Interviewer: This site on the ribosomal silencing factor RsfS, from Aeromonadales, mixes aromatic and greasy side chains with charged ones. How can a nanobody cover the former while accommodating the latter?

The target is: MIINTTNEFDTTAKLQEAAIRSLESSKALDIIAIDVKEHSSITDTMLICTGTSNRHVCAIADRLVDYLAKHGIHGVEVDGTAEGKWVLADLGNVMVHIMQDEARQRYQLENLYRCMAAGIDEQ

The starting nanobody is: QVKLEESGGGLVQAGRSLRLSCAASEHDGRLIREGWFRQAPGKERESVAVINLLFGETSYADSVKGRFTISRDNAKKTLYLQMNSLKPEDTAVYYCAAETIDNPNEYSWGQGTQVTVSS

Here is the predicted structure of the unmutated complex.
Amino acid sequence: MIINTTNEFDTTAKLQEAAIRSLESSKALDIIAIDVKEHSSITDTMLICTGTSNRHVCAIADRLVDYLAKHGIHGVEVDGTAEGKWVLADLGNVMVHIMQDEARQRYQLENLYRCMAAGIDEQ
Amino acid sequence: QVKLEESGGGLVQAGRSLRLSCAASEHDGRLIREGWFRQAPGKERESVAVINLLFGETSYADSVKGRFTISRDNAKKTLYLQMNSLKPEDTAVYYCAAETIDNPNEYSWGQGTQVTVSS
């Protein structure tokens, strides 16, 4: 079987691994990956990490976009750069949330998902 | 700033249905949450139905569960509220609300559409 792809990251697992490498190289903090396929209609994987400032958050996002473009993934949508408190990079099957700590603690995306997946109301 | 335009309100007999629509036009970052709120005369604005656009999850006020359904047409950027088995207690101004990633925990609001349910 000849597999004809236009990039190196033709599976969710490969895309996730590549994104994590970029986040690590950009010094993103507290990187977590959550498989959300079972309880999300939007994406397969949620990556969440922390940047230390609005500049750092935006730089992490910019470097991720550049890295993916060099590996054949173009047109990545990025939102939230005007404020730099919470930036979302939409890779399709992988959604990358780059957040300053205040925004991360206030929204608590990972806790919201874990409670939803477990069928448990928040306390 | 996201602009929200509601439509579909009106006068309807109890037990009947209405479908509300809310068109969002983009000028800012991605929408992360959208919903319907309502305000009856002399009462505070209350949440009716909300969809989390990061997960596709929906939530409903207890008073409307099983009767109302929120949905979204992503291609048209339009939010819907299907209101079945309407009761006089559902009479209110219904507001579309949206939250963007640039202003988390802050809703932008439409102008509202009147729903009046007669017995």
């Amino acid at each position: 079987m000849i597999i004809n792809t236009t990039n190196e990251f033709d599976t969710t697992a490969k895309l996730q691994e590549a994104a994590i490498r970029s986040l690590e190289s950009s010094k993103a903090l507290d990187i977590i990956a959550i498989d959300v396929k079972e309880h999300s209609s939007i994406t397969d994987t949620m990556l969440i990490c922390t940047g230390t400032s609005n500049r750092h958050v935006c730089a992490i996002a910019d470097r991720l976009v550049d890295y993916l473009a060099k590996h054949g993934i173009h047109g990545v949508e990025v939102d939230g750069t005007a404020e730099g408190k919470w930036v979302l990079a939409d890779l399709g099957n992988v959604m990358v949330h780059i957040m300053q700590d205040e925004a991360r603690q206030r929204y608590q995306l990972e806790n919201l998902y874990r409670c939803m997946a477990a069928g448990i109301d928040e306390q | 700033q996201v602009k929200l335009e509601e439509s579909g309100g009106g006068l309807v007999q109890a037990g009947r249905s209405l479908r509300l629509s809310c068109a969002a036009s983009e000028h800012d970052g991605r929408l992360i949450r959208e919903g319907w709120f309502r305000q009856a005369p002399g009462k505070e604005r209350e949440s009716v139905a909300v969809i989390n656009l990061l997960f596709g999850e929906t939530s409903y006020a207890d008073s409307v569960k099983g009767r109302f359904t929120i949905s979204r047409d992503n291609a048209k950027k339009t939010l819907y509220l299907q209101m079945n088995s309407l009761k006089p207690e559902d009479t209110a101004v219904y507001y579309c609300a949206a939250e963007t990633i640039d202003n988390p925990n802050e809703y932008s609001w439409g102008q509202g559409t009147q729903v009046t349910v007669s017995s």

Designer: Every structure and outcome here is computed, not measured in an assay. Numbering runs sequentially along each chain, with no antibody scheme. Each design is compared with the parent sequence, meaning the best so far.

Interviewer: What happens with L54V and F55L, in the binder's CDR2?

Designer: L54 rests on target W86 and H97, while F55 contacts target M46, Y113 and M116 and makes a backbone hydrogen bond with S41. The pair is predicted to weaken binding, and no reliable pose emerges. Two smaller side chains may cover too little surface.

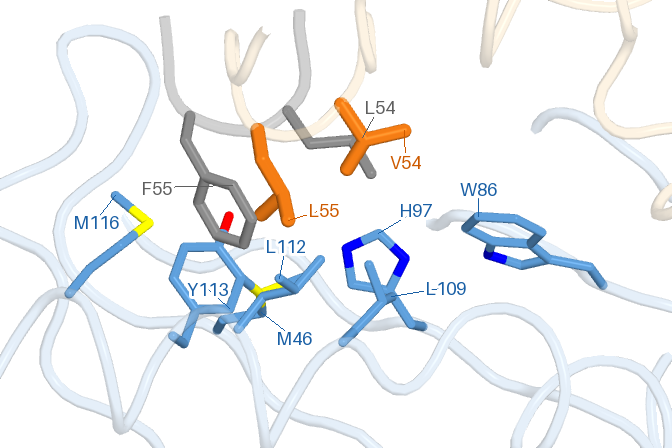
L54V and F55L near target W86, H97 and Y113, with old side chains gray, new ones orange and target residues blue. In every panel, a dashed line is a polar contact in that particular model; a bond that most other predictions lack is treated as absent in the text.

Interviewer: And L54V with G29S, E57Y and N105L?

Designer: G29 in CDR1 has no lasting contact, E57 in CDR2 lies against target M116, and N105 in CDR3 grazes target R106 and Y107. This comes out behind in the prediction. With placement uncertain, no one edit can be blamed.

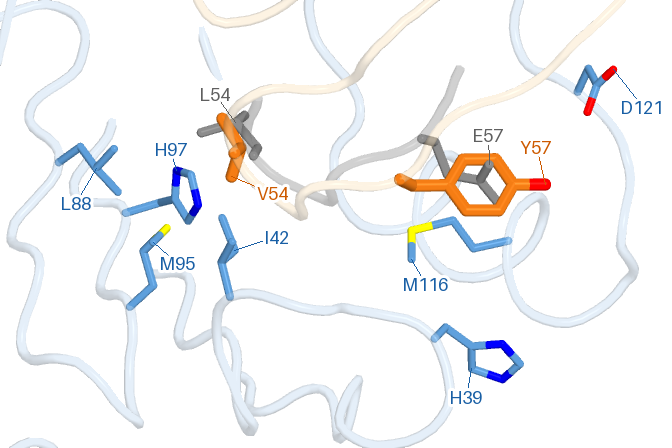
L54V and E57Y near target H39, H97 and M116.

Interviewer: What about N105D alone, beside target R106 and Y107?

Designer: Predicted affinity decreases. An acid near arginine sounds attractive, but there is no dependable pose to explain the result.

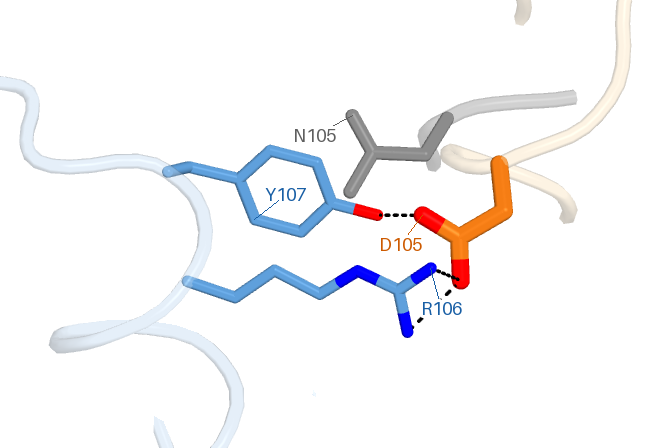
N105D near target R106 and Y107.

Interviewer: Suppose G29S accompanies F55L.

Designer: G29 offers no regular contact, whereas F55 sits among target M46, Y113 and M116. It is a predicted loss, with the binder's position unresolved. Leucine may be a poor substitute for the flat ring, though serine could also constrain CDR1.

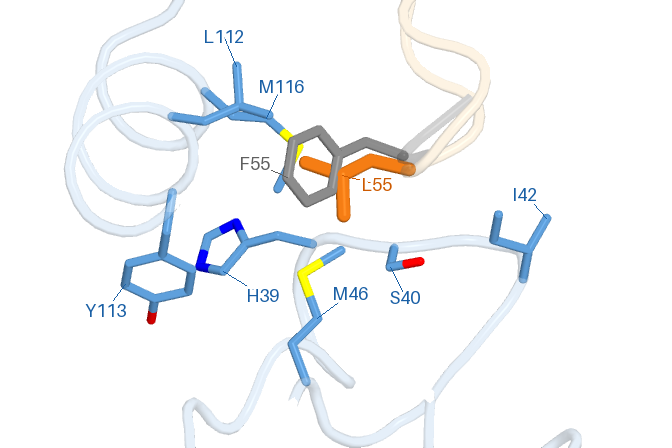
F55L near target M46, Y113 and M116.

Interviewer: How do L54V and D102N fare?

Designer: L54 touches target W86 and H97, and D102 in CDR3 skims target G80, T81 and E83. The combination is predicted to be harmful and yields no trustworthy pose. L54V recurs among the losses, but never alone.

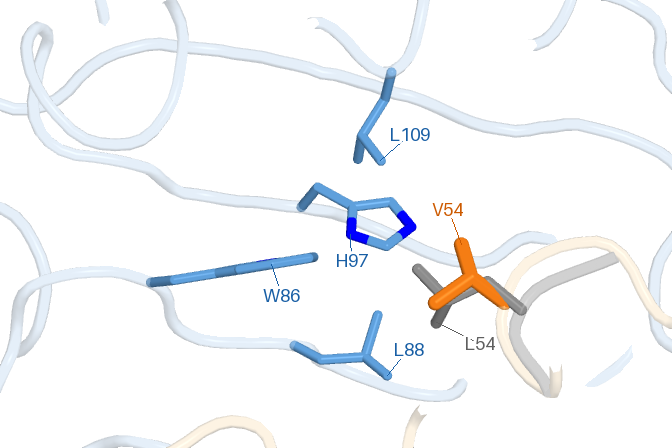
L54V near target W86 and H97.

Interviewer: What does E57M do, where glutamate meets target M116?

Designer: It brings a large predicted gain and becomes the parent sequence. M57 nestles against target H39, Y113, M116 and A117. Binder G56 gains a backbone hydrogen bond to target S41, although F55 leaves M116. A flexible, uncharged chain probably suits this largely nonpolar patch better than a carboxylate that prefers water.

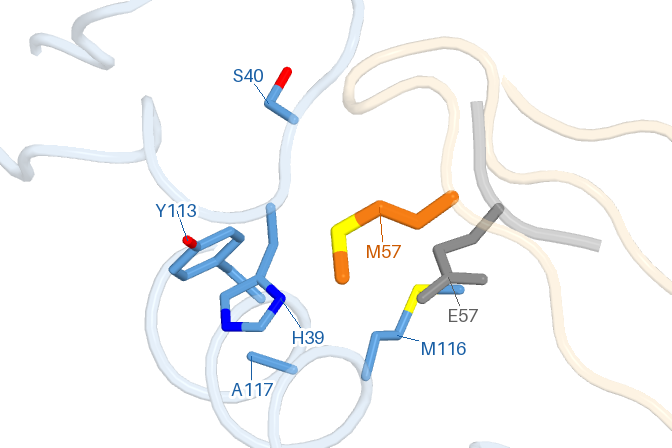
E57M near target H39, Y113, M116 and A117.

Interviewer: And N52M with L54V, both in CDR2?

Designer: N52 leans on target M116, and L54 on W86 and H97. Predicted affinity decreases sharply. M52 adds target Y107, but V54 loses W86, and F55 loses its backbone-to-backbone bond with target S41. Valine may be too short, despite some new packing elsewhere.

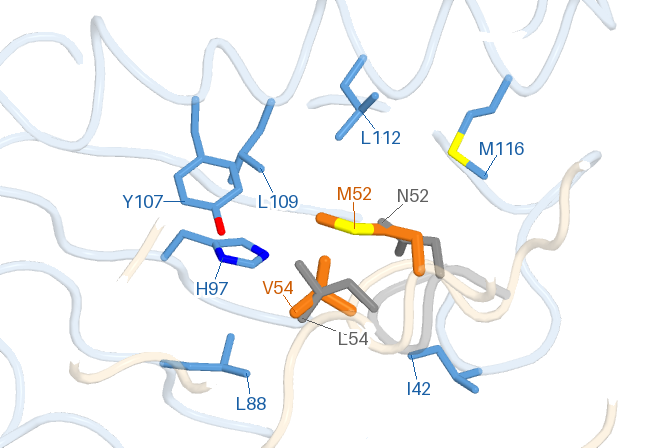
N52M and L54V near target H97, Y107 and M116.

Interviewer: What about F55L with M57Y?

Designer: F55 now contacts target M46, L112 and Y113, with backbone bonds to S40 and S41, and M57 covers the patch around target M116. The design falls far behind in the prediction, without a credible pose. Reshaping both side chains may spoil the loop's fit.

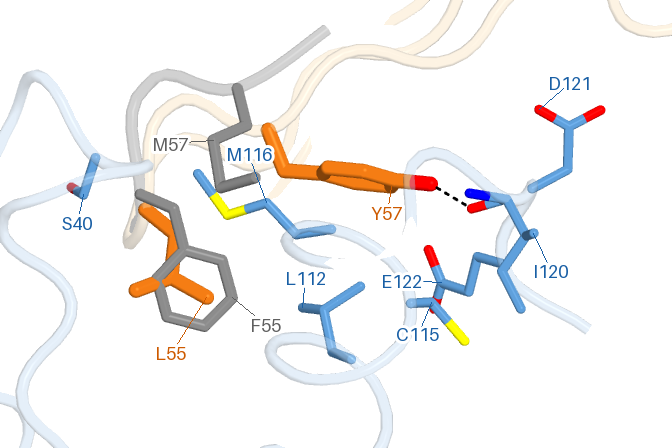
F55L and M57Y near target L112, M116 and I120.

Interviewer: Does N52L with L54V change the picture?

Designer: These replace the contacts of N52 with target M116 and of L54 with W86 and H97. The predicted loss is large, and the docking is uncertain. Suspicion of valine grows, though it remains an inference.

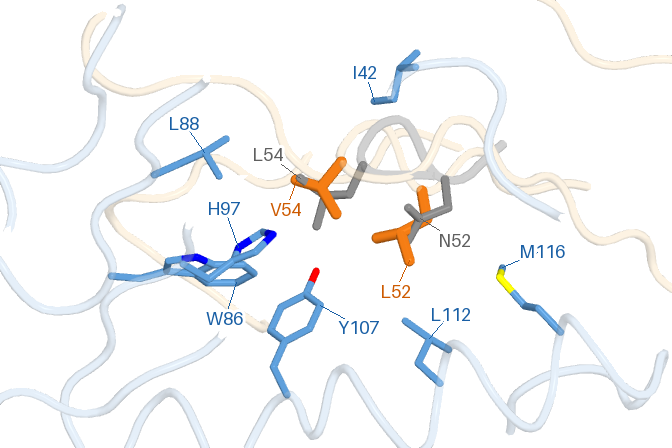
N52L and L54V near target W86, H97 and M116.

Interviewer: What of E99K and D102F, in CDR3?

Designer: E99 only brushes target Y107, and D102 target G80. The edits are predicted to weaken binding greatly, leaving no convincing arrangement. Lysine might be unwelcome near target R106, or phenylalanine too bulky, but the two cannot be separated.

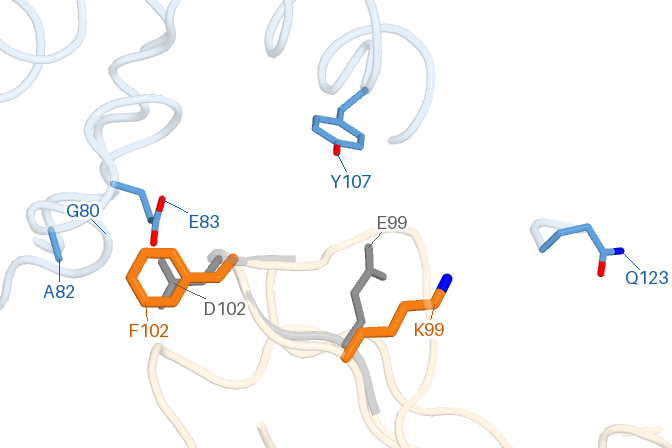
E99K and D102F near target G80, E83 and Y107.

Interviewer: How about R30H, in CDR1?

Designer: R30 lies against target D79 and L88 and forms salt bridges with D79 and D90. The edit is predicted to be harmful. Histidine keeps the packing and hydrogen-bonds to D79, but both bridges vanish, and binder D62 ends up near the like-charged target D121. These acids probably prefer arginine's reach and dependable charge.

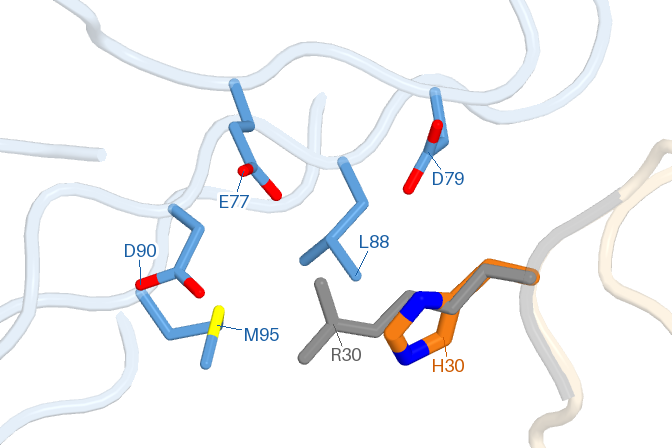
R30H near target D79, L88 and D90.

Interviewer: And D28T together with N105D?

Designer: D28 in CDR1 makes no consistent contact, while N105 now rests on target Y107. The pair comes out ahead in the prediction and joins the parent sequence. D105 keeps Y107 and forms a salt bridge with target R106, while T28 stays clear of the target. The bridge plausibly helps, but N105D alone loses on the starting sequence, so T28 or M57 may matter too.

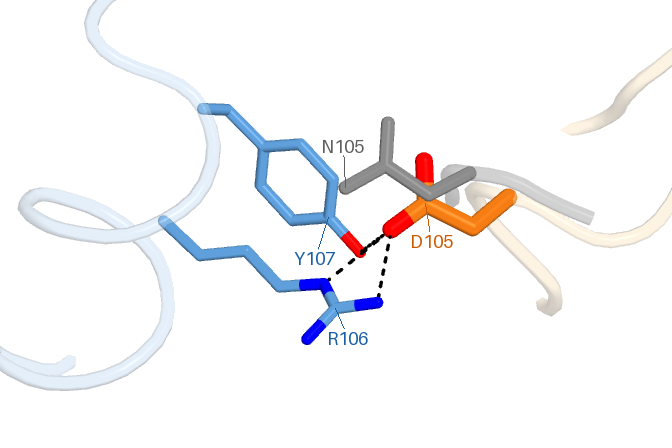
N105D near target R106 and Y107.

Interviewer: What does M57Y do by itself?

Designer: M57 spans target H39, Y113, M116 and A117. Replacing it causes a steep predicted loss. Tyrosine retains only M116, and the bond from binder G56 to target S41 disappears. The rigid ring seems unable to follow methionine's path in this pose.

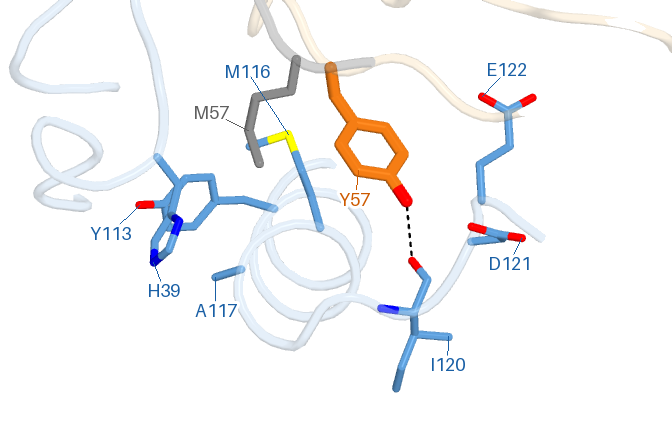
M57Y near target H39, Y113, M116 and A117.

Interviewer: And M57Y combined with I32V, N52M and D102N?

Designer: Besides M57's patch, these involve I32 in CDR1 on target W86, N52 on target M116, and D102 glancing off target G80 and E83. Predicted affinity increases, so all four enter the parent sequence. The pose shifts, and Y57 meets target L112, C115, M116 and E122, hydrogen-bonding to the backbone of I120 and E122. M52 contacts target Y107 and L112, V32 contacts W86 and Y107, and N102 contacts E83. Binder R30 and R33 lose salt bridges to target D90 and E122, respectively, and R33 nears the like-charged target R106. The shift may give tyrosine a better seat, but the credit belongs to the combination.

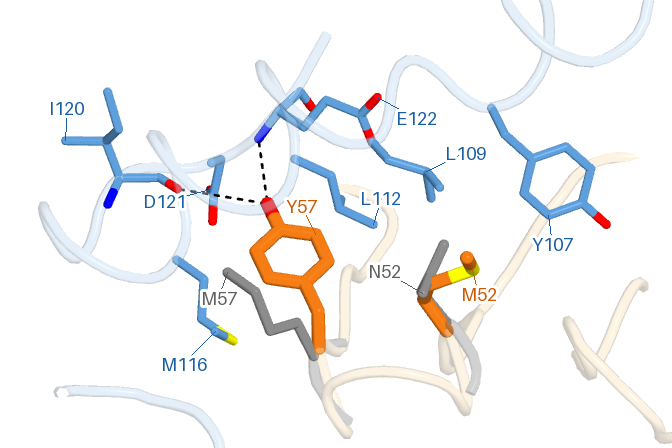
M57Y and N52M near target Y107, L112, M116 and E122, with the old binder laid onto the new pose.

Interviewer: What about T58P, in CDR2?

Designer: T58 has no persistent target contact. The edit is predicted to be harmless but no improvement, so it is not kept. Proline also stays off the target, and although binder Y57 loses its contacts with target E122, they seem dispensable.

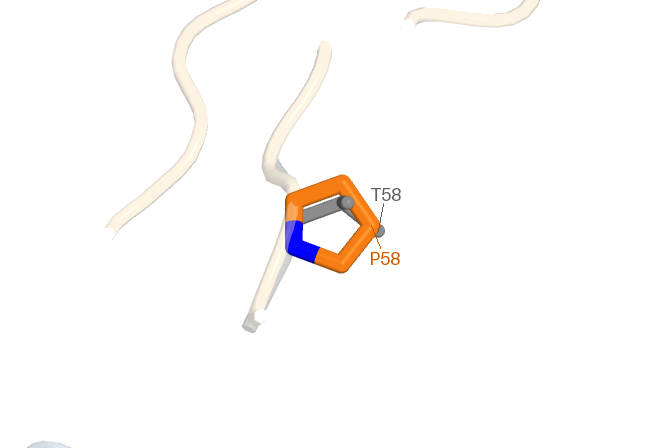
T58P, with no target residue close enough to draw.

Interviewer: And G56N, in the same loop?

Designer: G56 has no steady partner in this pose. Predicted binding is essentially unchanged, and the parent sequence stands. Asparagine finds no partner either, which may explain the tolerance. Binder I101 picks up target G80 without evident benefit.

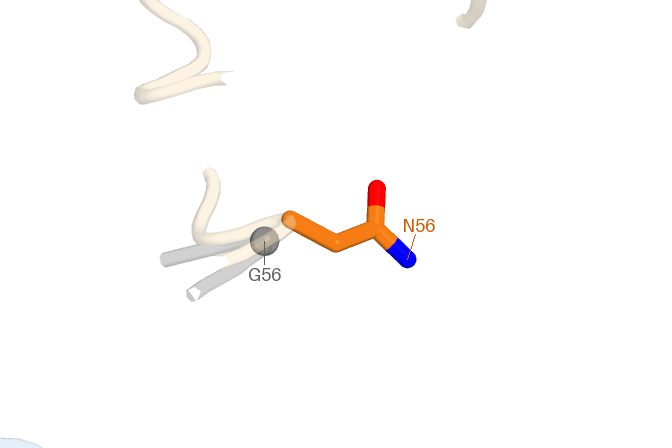
G56N, with no target residue close enough to draw.

Interviewer: Which design is best overall?

Designer: The one carrying D28T, I32V, N52M, E57Y, D102N and N105D relative to the start. It comes out far ahead in the prediction, with a confidently modelled interface.

Its sequence is: QVKLEESGGGLVQAGRSLRLSCAASEHTGRLVREGWFRQAPGKERESVAVIMLLFGYTSYADSVKGRFTISRDNAKKTLYLQMNSLKPEDTAVYYCAAETINNPDEYSWGQGTQVTVSS

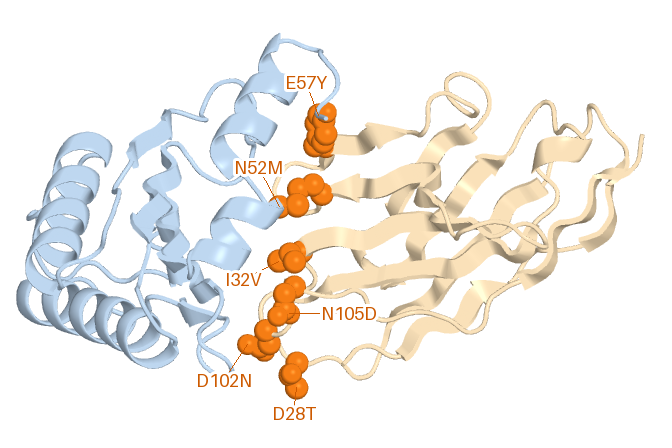
The final complex, with the target pale blue, the binder pale orange and side chains that differ from the start as orange spheres.

Interviewer: So what does this target want from a binder?

Designer: The predictions favor a nonpolar center. Binder V32, L54, I101 and P104 cover target W86, M52 meets target Y107 and L112, and aromatic F55 lies against target M46, Y113 and M116. Beside M116, position 57 suits methionine in the earlier pose, and tyrosine only with the accompanying edits of the shifted one.

Around that center, they favor complementary charges. In the final model, binder R30 pairs with target D79, E99 with target R106, D105 with target K85, and framework K65 with target D121.

They argue against histidine at binder position 30 and against adding tyrosine at 57 on its own. Every design containing L54V or F55L also loses, as does the E99K and D102F pair, though none of those edits is isolated. Positions 56 and 58 tolerate the edits tried but offer no predicted gain.